Designing an antibody against a DUF5655 domain-containing protein

Target, a DUF5655 domain-containing protein from Clostridium beijerinckii: MIVYTEEDHFKNSSEEIIDLYNRIKEYITSLNDNITIKAKKLEIGFVYNNKIMIDIHLQKRALKIWLSTKWGTIDDSKHLAKDMSKTGHWGNGDYVIQISDDEELEYIFSLIKQVYKIKSNNITY

Starting antibody Fv, heavy (VH) and light (VL) chains: VH: EVQLVQSGAEVKKPGESLKISCRGSGYDFTRHYIGWVRQMPGKGLEWMGIILPKDDRTRYSPSFQGQVTISADKSINTAYLQWSSLKASDTAMYYCARGSFFGPRRRVGFDYWGQGTLVTVSS VL: DIQMTQSPSSLSASVGDRVTITCRASQSIIFYLNWYQQKPGKTPKLLIYAASNLQSGVPSRFSGSGSGTDFTLTISSLQPEDFATYYCQQDLLSPRLSFGQGTKVEIK

Co-folded model of the target and the binder:
Amino acid sequence: MIVYTEEDHFKNSSEEIIDLYNRIKEYITSLNDNITIKAKKLEIGFVYNNKIMIDIHLQKRALKIWLSTKWGTIDDSKHLAKDMSKTGHWGNGDYVIQISDDEELEYIFSLIKQVYKIKSNNITY
Amino acid sequence: EVQLVQSGAEVKKPGESLKISCRGSGYDFTRHYIGWVRQMPGKGLEWMGIILPKDDRTRYSPSFQGQVTISADKSINTAYLQWSSLKASDTAMYYCARGSFFGPRRRVGFDYWGQGTLVTVSS
Amino acid sequence: DIQMTQSPSSLSASVGDRVTITCRASQSIIFYLNWYQQKPGKTPKLLIYAASNLQSGVPSRFSGSGSGTDFTLTISSLQPEDFATYYCQQDLLSPRLSFGQGTKVEIK
């Protein structure tokens, strides 16, 4: 049985991207003490109420962030996320964001907070 | 030992250009960002922007975006701050400081500072 | 967007006093809060990073605490060399303006 860690994911990334990941991780976990981290082979999952809320893939020079909610359930006024609603039934959620720096980080936090509110209210979509 | 050495004090007139420098030594210059901080006479510290010399990635404070240019020459371990047209309100002390994206799994702020460059702009 | 407000703006204290300085962020910065010391005519010096971590070479009489929006720098027993201006700084959102306005600690 193979067990993956966050450290396994850091080996394939740069110092700048690891820093960006760590700031996003600290924001997510600050929302609720019951949010847990599940490192998988290709992604790091953030679990709340036994469901994946956020998945993050660390690349060499970018982060890919999936928001685990149906398309249209959060307000993405800057259109930062791509619509993944038609990419198969096992997808990581309908919203995917790719960033290489912290320019939009505050805005990304606002999107993450919206997903958290949906998951904490047990709203079914 | 880590050192940041800045260029000397400058006395300029409004409308003149200026480029001041910050040379790093005693560490891998490309692996740490350099930030620039302004301190107007009798005032506090104001963050202006950062550069990562590895790939010239820059970020500016909104207050300074378009007002100054931050650059680096990693072949001589030097970062720069420059104005195309100085104003009297640019009179201040300017510091460079080193920061790191990592430490014991956390950001560590500006851990080493240059001695400062006093810029005086008067008619 | 994130405003950092320090309190007080200045204080007078005697050698041996316990000194407490506060810093408030306009929105949560988690623990991404640094403290700096600046003596007159000198360069700033990092004291505390990530809210509570003491920088190497900084005396143990300095300590930091807090998370979220409210942070505190404490000097347990003030020494003559501690008379300076102290600044907090957030670095969660690096592109944003980040320093507090400063707190001057003077001789009583």

The site is largely helical and rich in acidic residues. Its helices present E15, E16, D19, N22, R23, E26, Y27, S30, L105, E106 and F109, and a loop adds D101, D102 and E103. Antibody residues are marked heavy or light and numbered sequentially along each chain. All structures and effects described here come from computation, and none has been measured in an experiment.

1. Q: What happens when heavy L52Y is combined with light F31Y, L92Q and L93R? A: The predicted effect is strongly negative. Originally, heavy L52 rests against target E16 and light F31 against target E26. In CDR-L3, light L92 touches target R23 and F109, while light L93 touches target L105 and E106. The mutant cannot be placed reliably, so its contacts are unknown. Putting polar side chains on a partly hydrophobic patch may be costly, but no single mutation can be blamed.

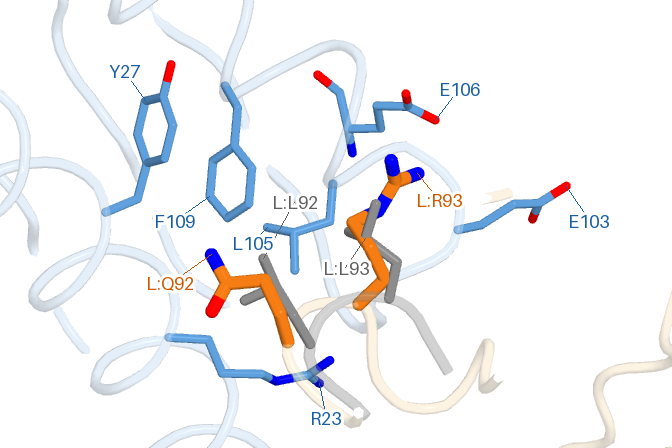
Light L93R and L92Q overlaid on the earlier pose near target R23, L105, E106 and F109, with old side chains gray, new ones orange and target residues blue. These views use one predicted model apiece and draw its polar contacts as dashes; the text goes by what most predictions agree on, which may be fewer bonds.

2. Q: How does heavy R57T, in CDR-H2, compare with the starting design? A: This mutant is predicted to bind far worse. The arginine hydrogen-bonds to the backbone of target S100, though it also lies near the like charge of target R61. Threonine has neither contact and settles against target E16. The lost hydrogen bond and positive charge apparently matter more than any relief from repulsion.

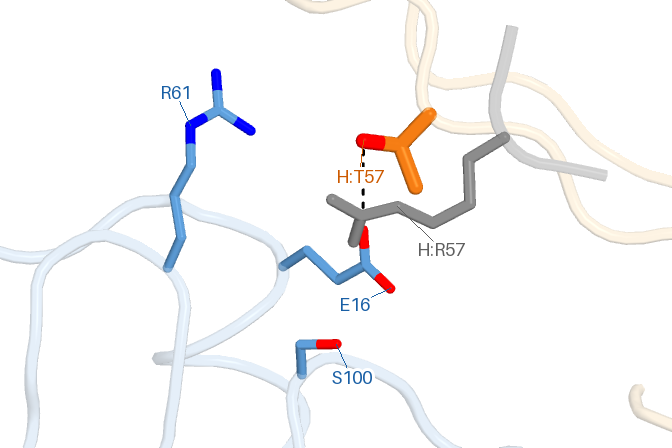
Heavy R57T with target E16, R61 and S100.

3. Q: What does heavy R106G do in CDR-H3? A: The modelled interaction gets stronger, and this mutant becomes the running best. Neither arginine nor glycine keeps a steady contact with the target, so the contacts do not explain the gain. Glycine allows more backbone conformations and might help the loop settle, but that is conjecture.

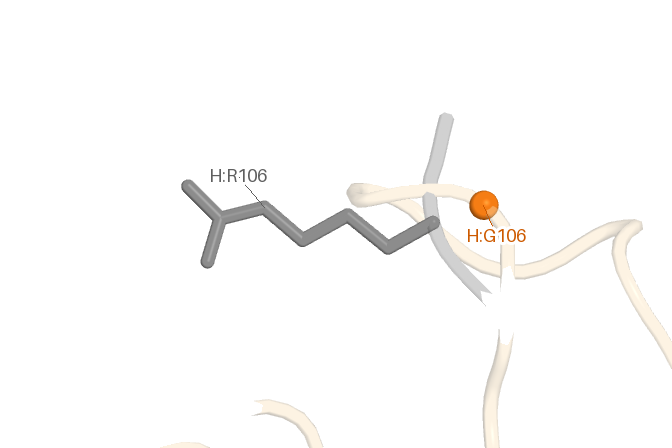
Heavy R106G, with no target residue close enough to be drawn.

4. Q: What follows from adding heavy R59N, in CDR-H2, to the running best? A: It is predicted to be very harmful. The arginine lies against target D101 and forms salt bridges with both D101 and D102. The shorter, neutral asparagine has no lasting contact, and light L92 also loses its packing against target R23. This acidic loop seems to need a long, positively charged partner.

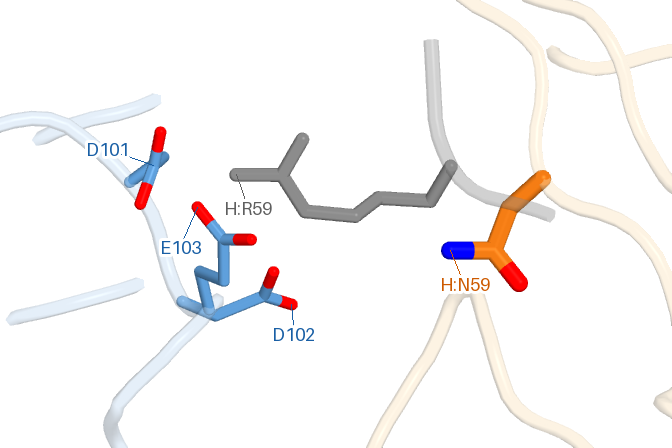
Heavy R59N with target D101, D102 and E103.

5. Q: What is the effect of light Y32F, in CDR-L1? A: The mutant is much less likely to bind, by the model. Tyrosine sits against target R23 and E26, whereas with phenylalanine no dependable binding pose emerges. Only a hydroxyl is removed, which suggests that this polar group matters between the charged neighbours, although the earlier packing contacts alone do not show why.

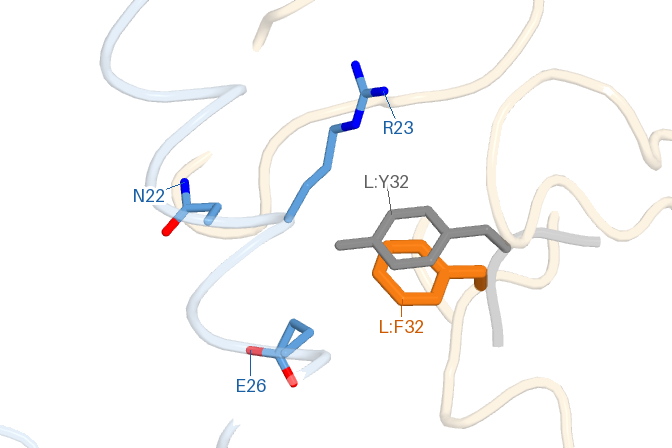
Light Y32F with target N22, R23 and E26.

6. Q: How does the design respond to heavy F101R, in CDR-H3? A: The modelled interaction gets much weaker. In the running best, the phenylalanine only grazes target D19, and arginine finds no stable partner despite the acids nearby. Light I30 gains contact with target S30, but heavy R107 stops packing against target D19. The mutation may disturb its own loop; extra positive charge is no automatic benefit on an acidic surface.

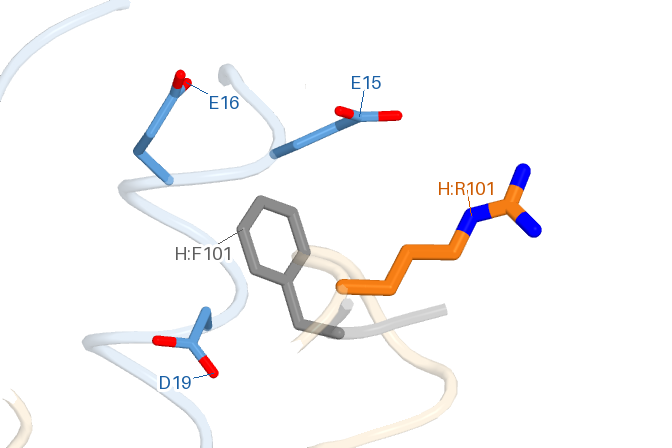
Heavy F101R with target E15, E16 and D19.

7. Q: What about heavy R107Y, also in CDR-H3? A: The predicted effect is large and negative. The arginine lies along target D19 and R23, forming a salt bridge with D19 despite the nearby positive charge of R23. The mutant's placement is too uncertain to give contacts. Tyrosine can pack but cannot supply that salt bridge, which is the likely loss.

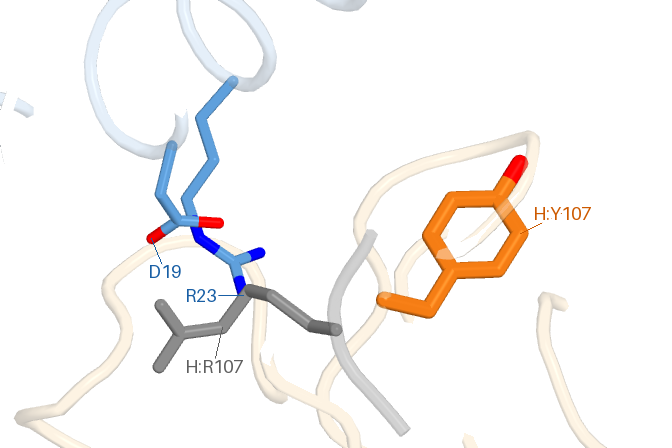
Heavy R107Y with target D19 and R23.

8. Q: How does heavy R59D fare together with light I30F, F31Y and L92I? A: The combination is predicted to bind far worse. Beforehand, heavy R59 pairs with target D101 and D102, light I30 touches target E26 and Y27, light F31 touches target E26, and light L92 meets target R23 and F109. Afterwards there is no trustworthy pose. An aspartate facing an acidic loop is a natural suspect, given mutant 4, but the light mutations may contribute too.

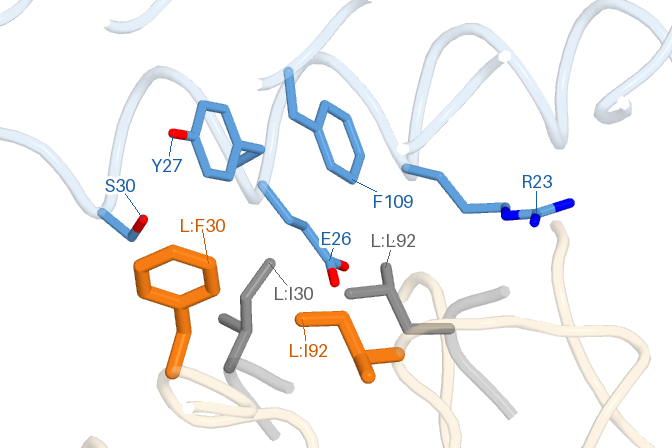
Light I30F and L92I with target R23, E26, Y27, S30 and F109.

9. Q: What comes of light S94G, in CDR-L3? A: Binding becomes far less likely, by the model. Serine hydrogen-bonds to target D102 through both backbone and side chain, and the glycine mutant has no reliable placement. Glycine removes the hydroxyl and may loosen the loop, either of which could undo this attachment.

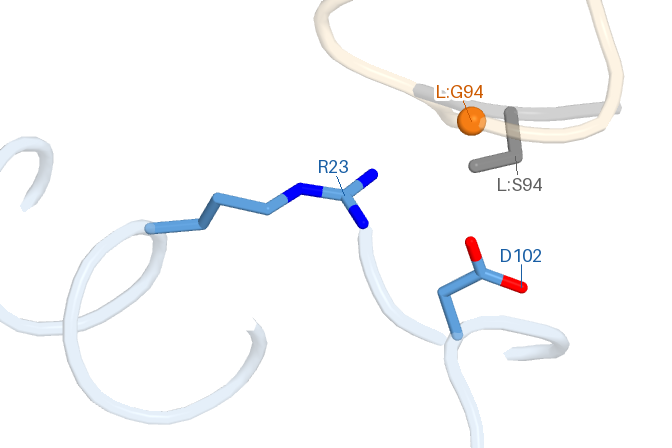
Light S94G with target R23 and D102.

10. Q: How does heavy F101Y perform? A: The mutant is predicted to bind worse, though the drop is smaller than with arginine. Tyrosine packs against target D19, which phenylalanine only brushes, so the contacts do not account for the decline. Both replacements tried here are more polar than phenylalanine, hinting that the position prefers a nonpolar ring.

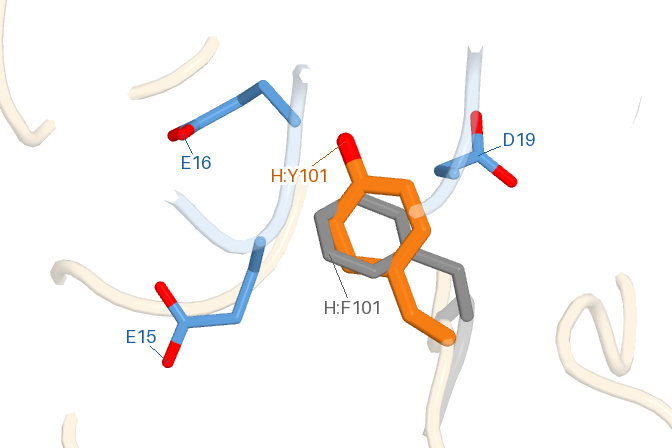
Heavy F101Y with target E15, E16 and D19.

11. Q: What happens with light I30L, F31S, L93Y and S94T together? A: The set is predicted to be helpful, and it joins heavy R106G in the new running best. Light L30 keeps the contacts with target E26 and Y27, while light S31 trades ring packing for backbone and side-chain hydrogen bonds to target E26. Light Y93 retains target L105 and E106 and reaches F109 as well. Light T94, which still has a hydroxyl, preserves the hydrogen bonds to target D102. Elsewhere, light Y32 gains a hydrogen bond to target E26, and heavy R59 a salt bridge with target E103. Better polar pairing and broader packing plausibly contribute, but the credit belongs to the group.

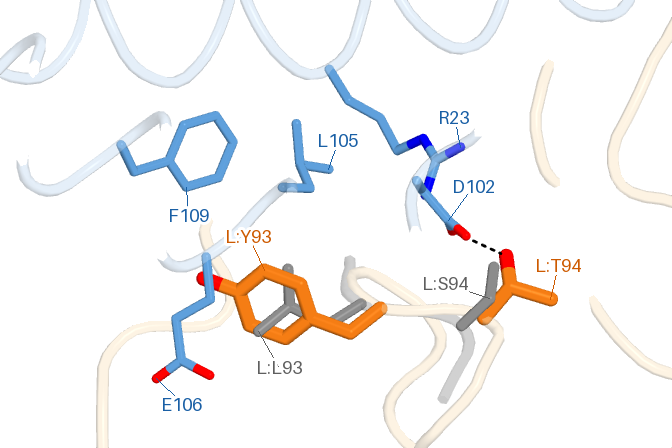
Light L93Y and S94T with target R23, D102, L105, E106 and F109.

12. Q: What does heavy R107D do to this running best? A: The modelled interaction weakens sharply. Arginine packs against target D19 and R23 and forms a salt bridge with D19; the aspartate mutant yields no convincing pose. An acid might complement target R23, but it would also repel D19. Together with mutant 7, this suggests that pairing with D19 takes priority.

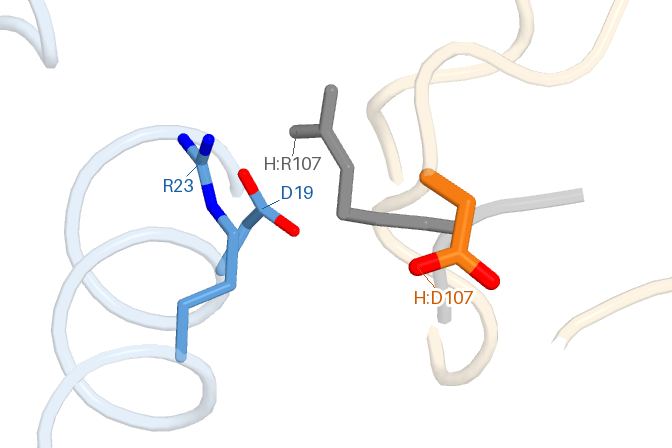
Heavy R107D overlaid on the earlier pose, with target D19 and R23.

13. Q: How does heavy F102W work alongside light L30I, L92F and P95L? A: Together they are predicted to be very harmful. Heavy W102 keeps target E15 and E16 but loses D19. Light I30 keeps target Y27 but loses E26, and neighbouring light S31 loses its hydrogen bonds to target E26. Light F92 retains the contacts with target R23 and F109, and light L95 touches target D102 as proline does. The looser hold on target E26 and D19 may explain the decline, though no mutation is tested alone.

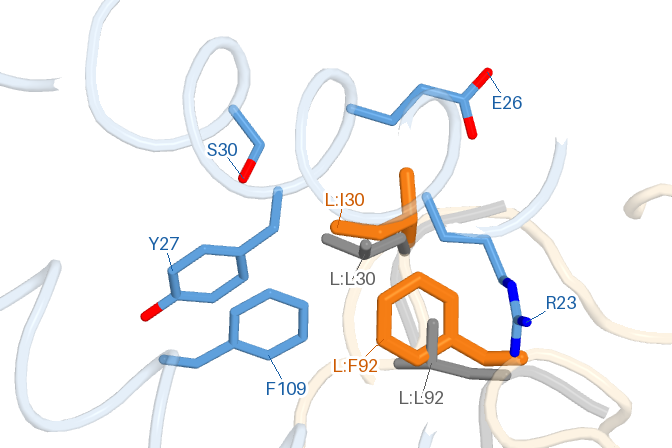
Light L92F and L30I with target R23, E26, Y27, S30 and F109.

14. Q: What is the effect of light Y93F? A: It is predicted to be harmless, with about the same result, and the running best keeps its tyrosine. Both rings lie against target L105, E106 and F109. The hydroxyl appears dispensable here, unlike that of light Y32, so the same chemical change can mean different things in different surroundings.

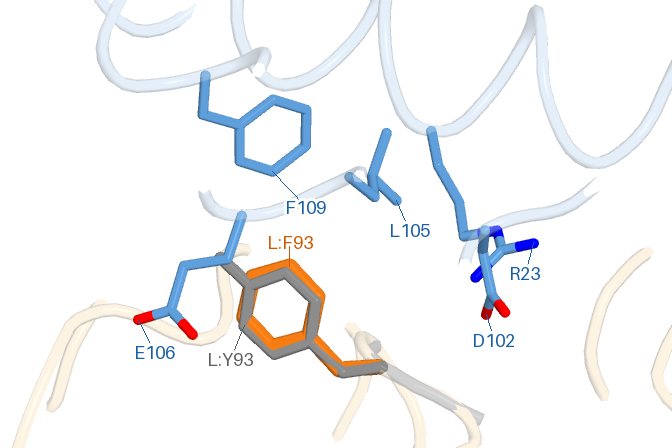
Light Y93F with target R23, D102, L105, E106 and F109.

The best design overall is mutant 11, carrying heavy R106G and light I30L, F31S, L93Y and S94T. It is predicted to bind better than the start, and its modelled interface is confident.

Final sequences: VH: EVQLVQSGAEVKKPGESLKISCRGSGYDFTRHYIGWVRQMPGKGLEWMGIILPKDDRTRYSPSFQGQVTISADKSINTAYLQWSSLKASDTAMYYCARGSFFGPRGRVGFDYWGQGTLVTVSS VL: DIQMTQSPSSLSASVGDRVTITCRASQSILSYLNWYQQKPGKTPKLLIYAASNLQSGVPSRFSGSGSGTDFTLTISSLQPEDFATYYCQQDLYTPRLSFGQGTKVEIK

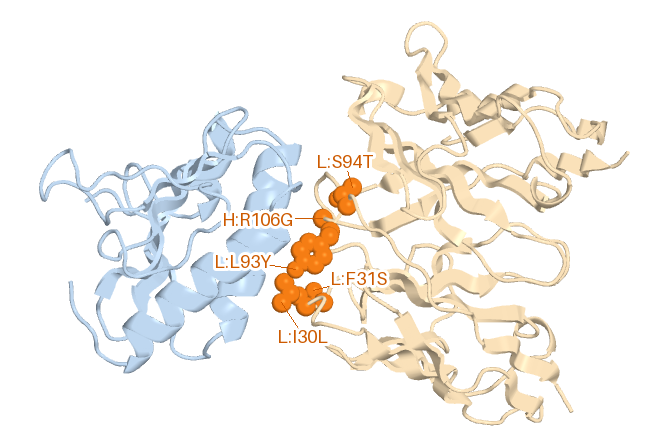
The whole final complex, with the target pale blue, the antibody pale orange and side chains that differ from the start as orange spheres.

What does this target want? The predictions favor long, positive side chains placed against particular acids. In the final model, heavy R57 pairs with target E16, heavy R59 with target E103 and heavy R107 with target D19, and every replacement tried at these positions is predicted to bind far worse. Heavy R31, heavy K54 and light R96 add salt bridges to target E15, E16 and E106 respectively, though they are never varied.

On the light chain, the predictions favor hydroxyls: tyrosine at light 32 for target E26, and serine or threonine at light 94 for target D102. Light S31 also bonds to target E26, but is supported only as part of a group. Packing comes from light L30 on target Y27, light L92 on target R23 and F109, either tyrosine or phenylalanine at light 93 over target L105 and F109, and heavy F102 across target E15, E16 and D19.

Within CDR-H3, the predictions prefer glycine to arginine at heavy 106, and phenylalanine to arginine or tyrosine at heavy 101. They argue against removing or reversing the paired positive charges, stripping the hydroxyls from light 32 and 94, and adding arginine merely because the surface is acidic.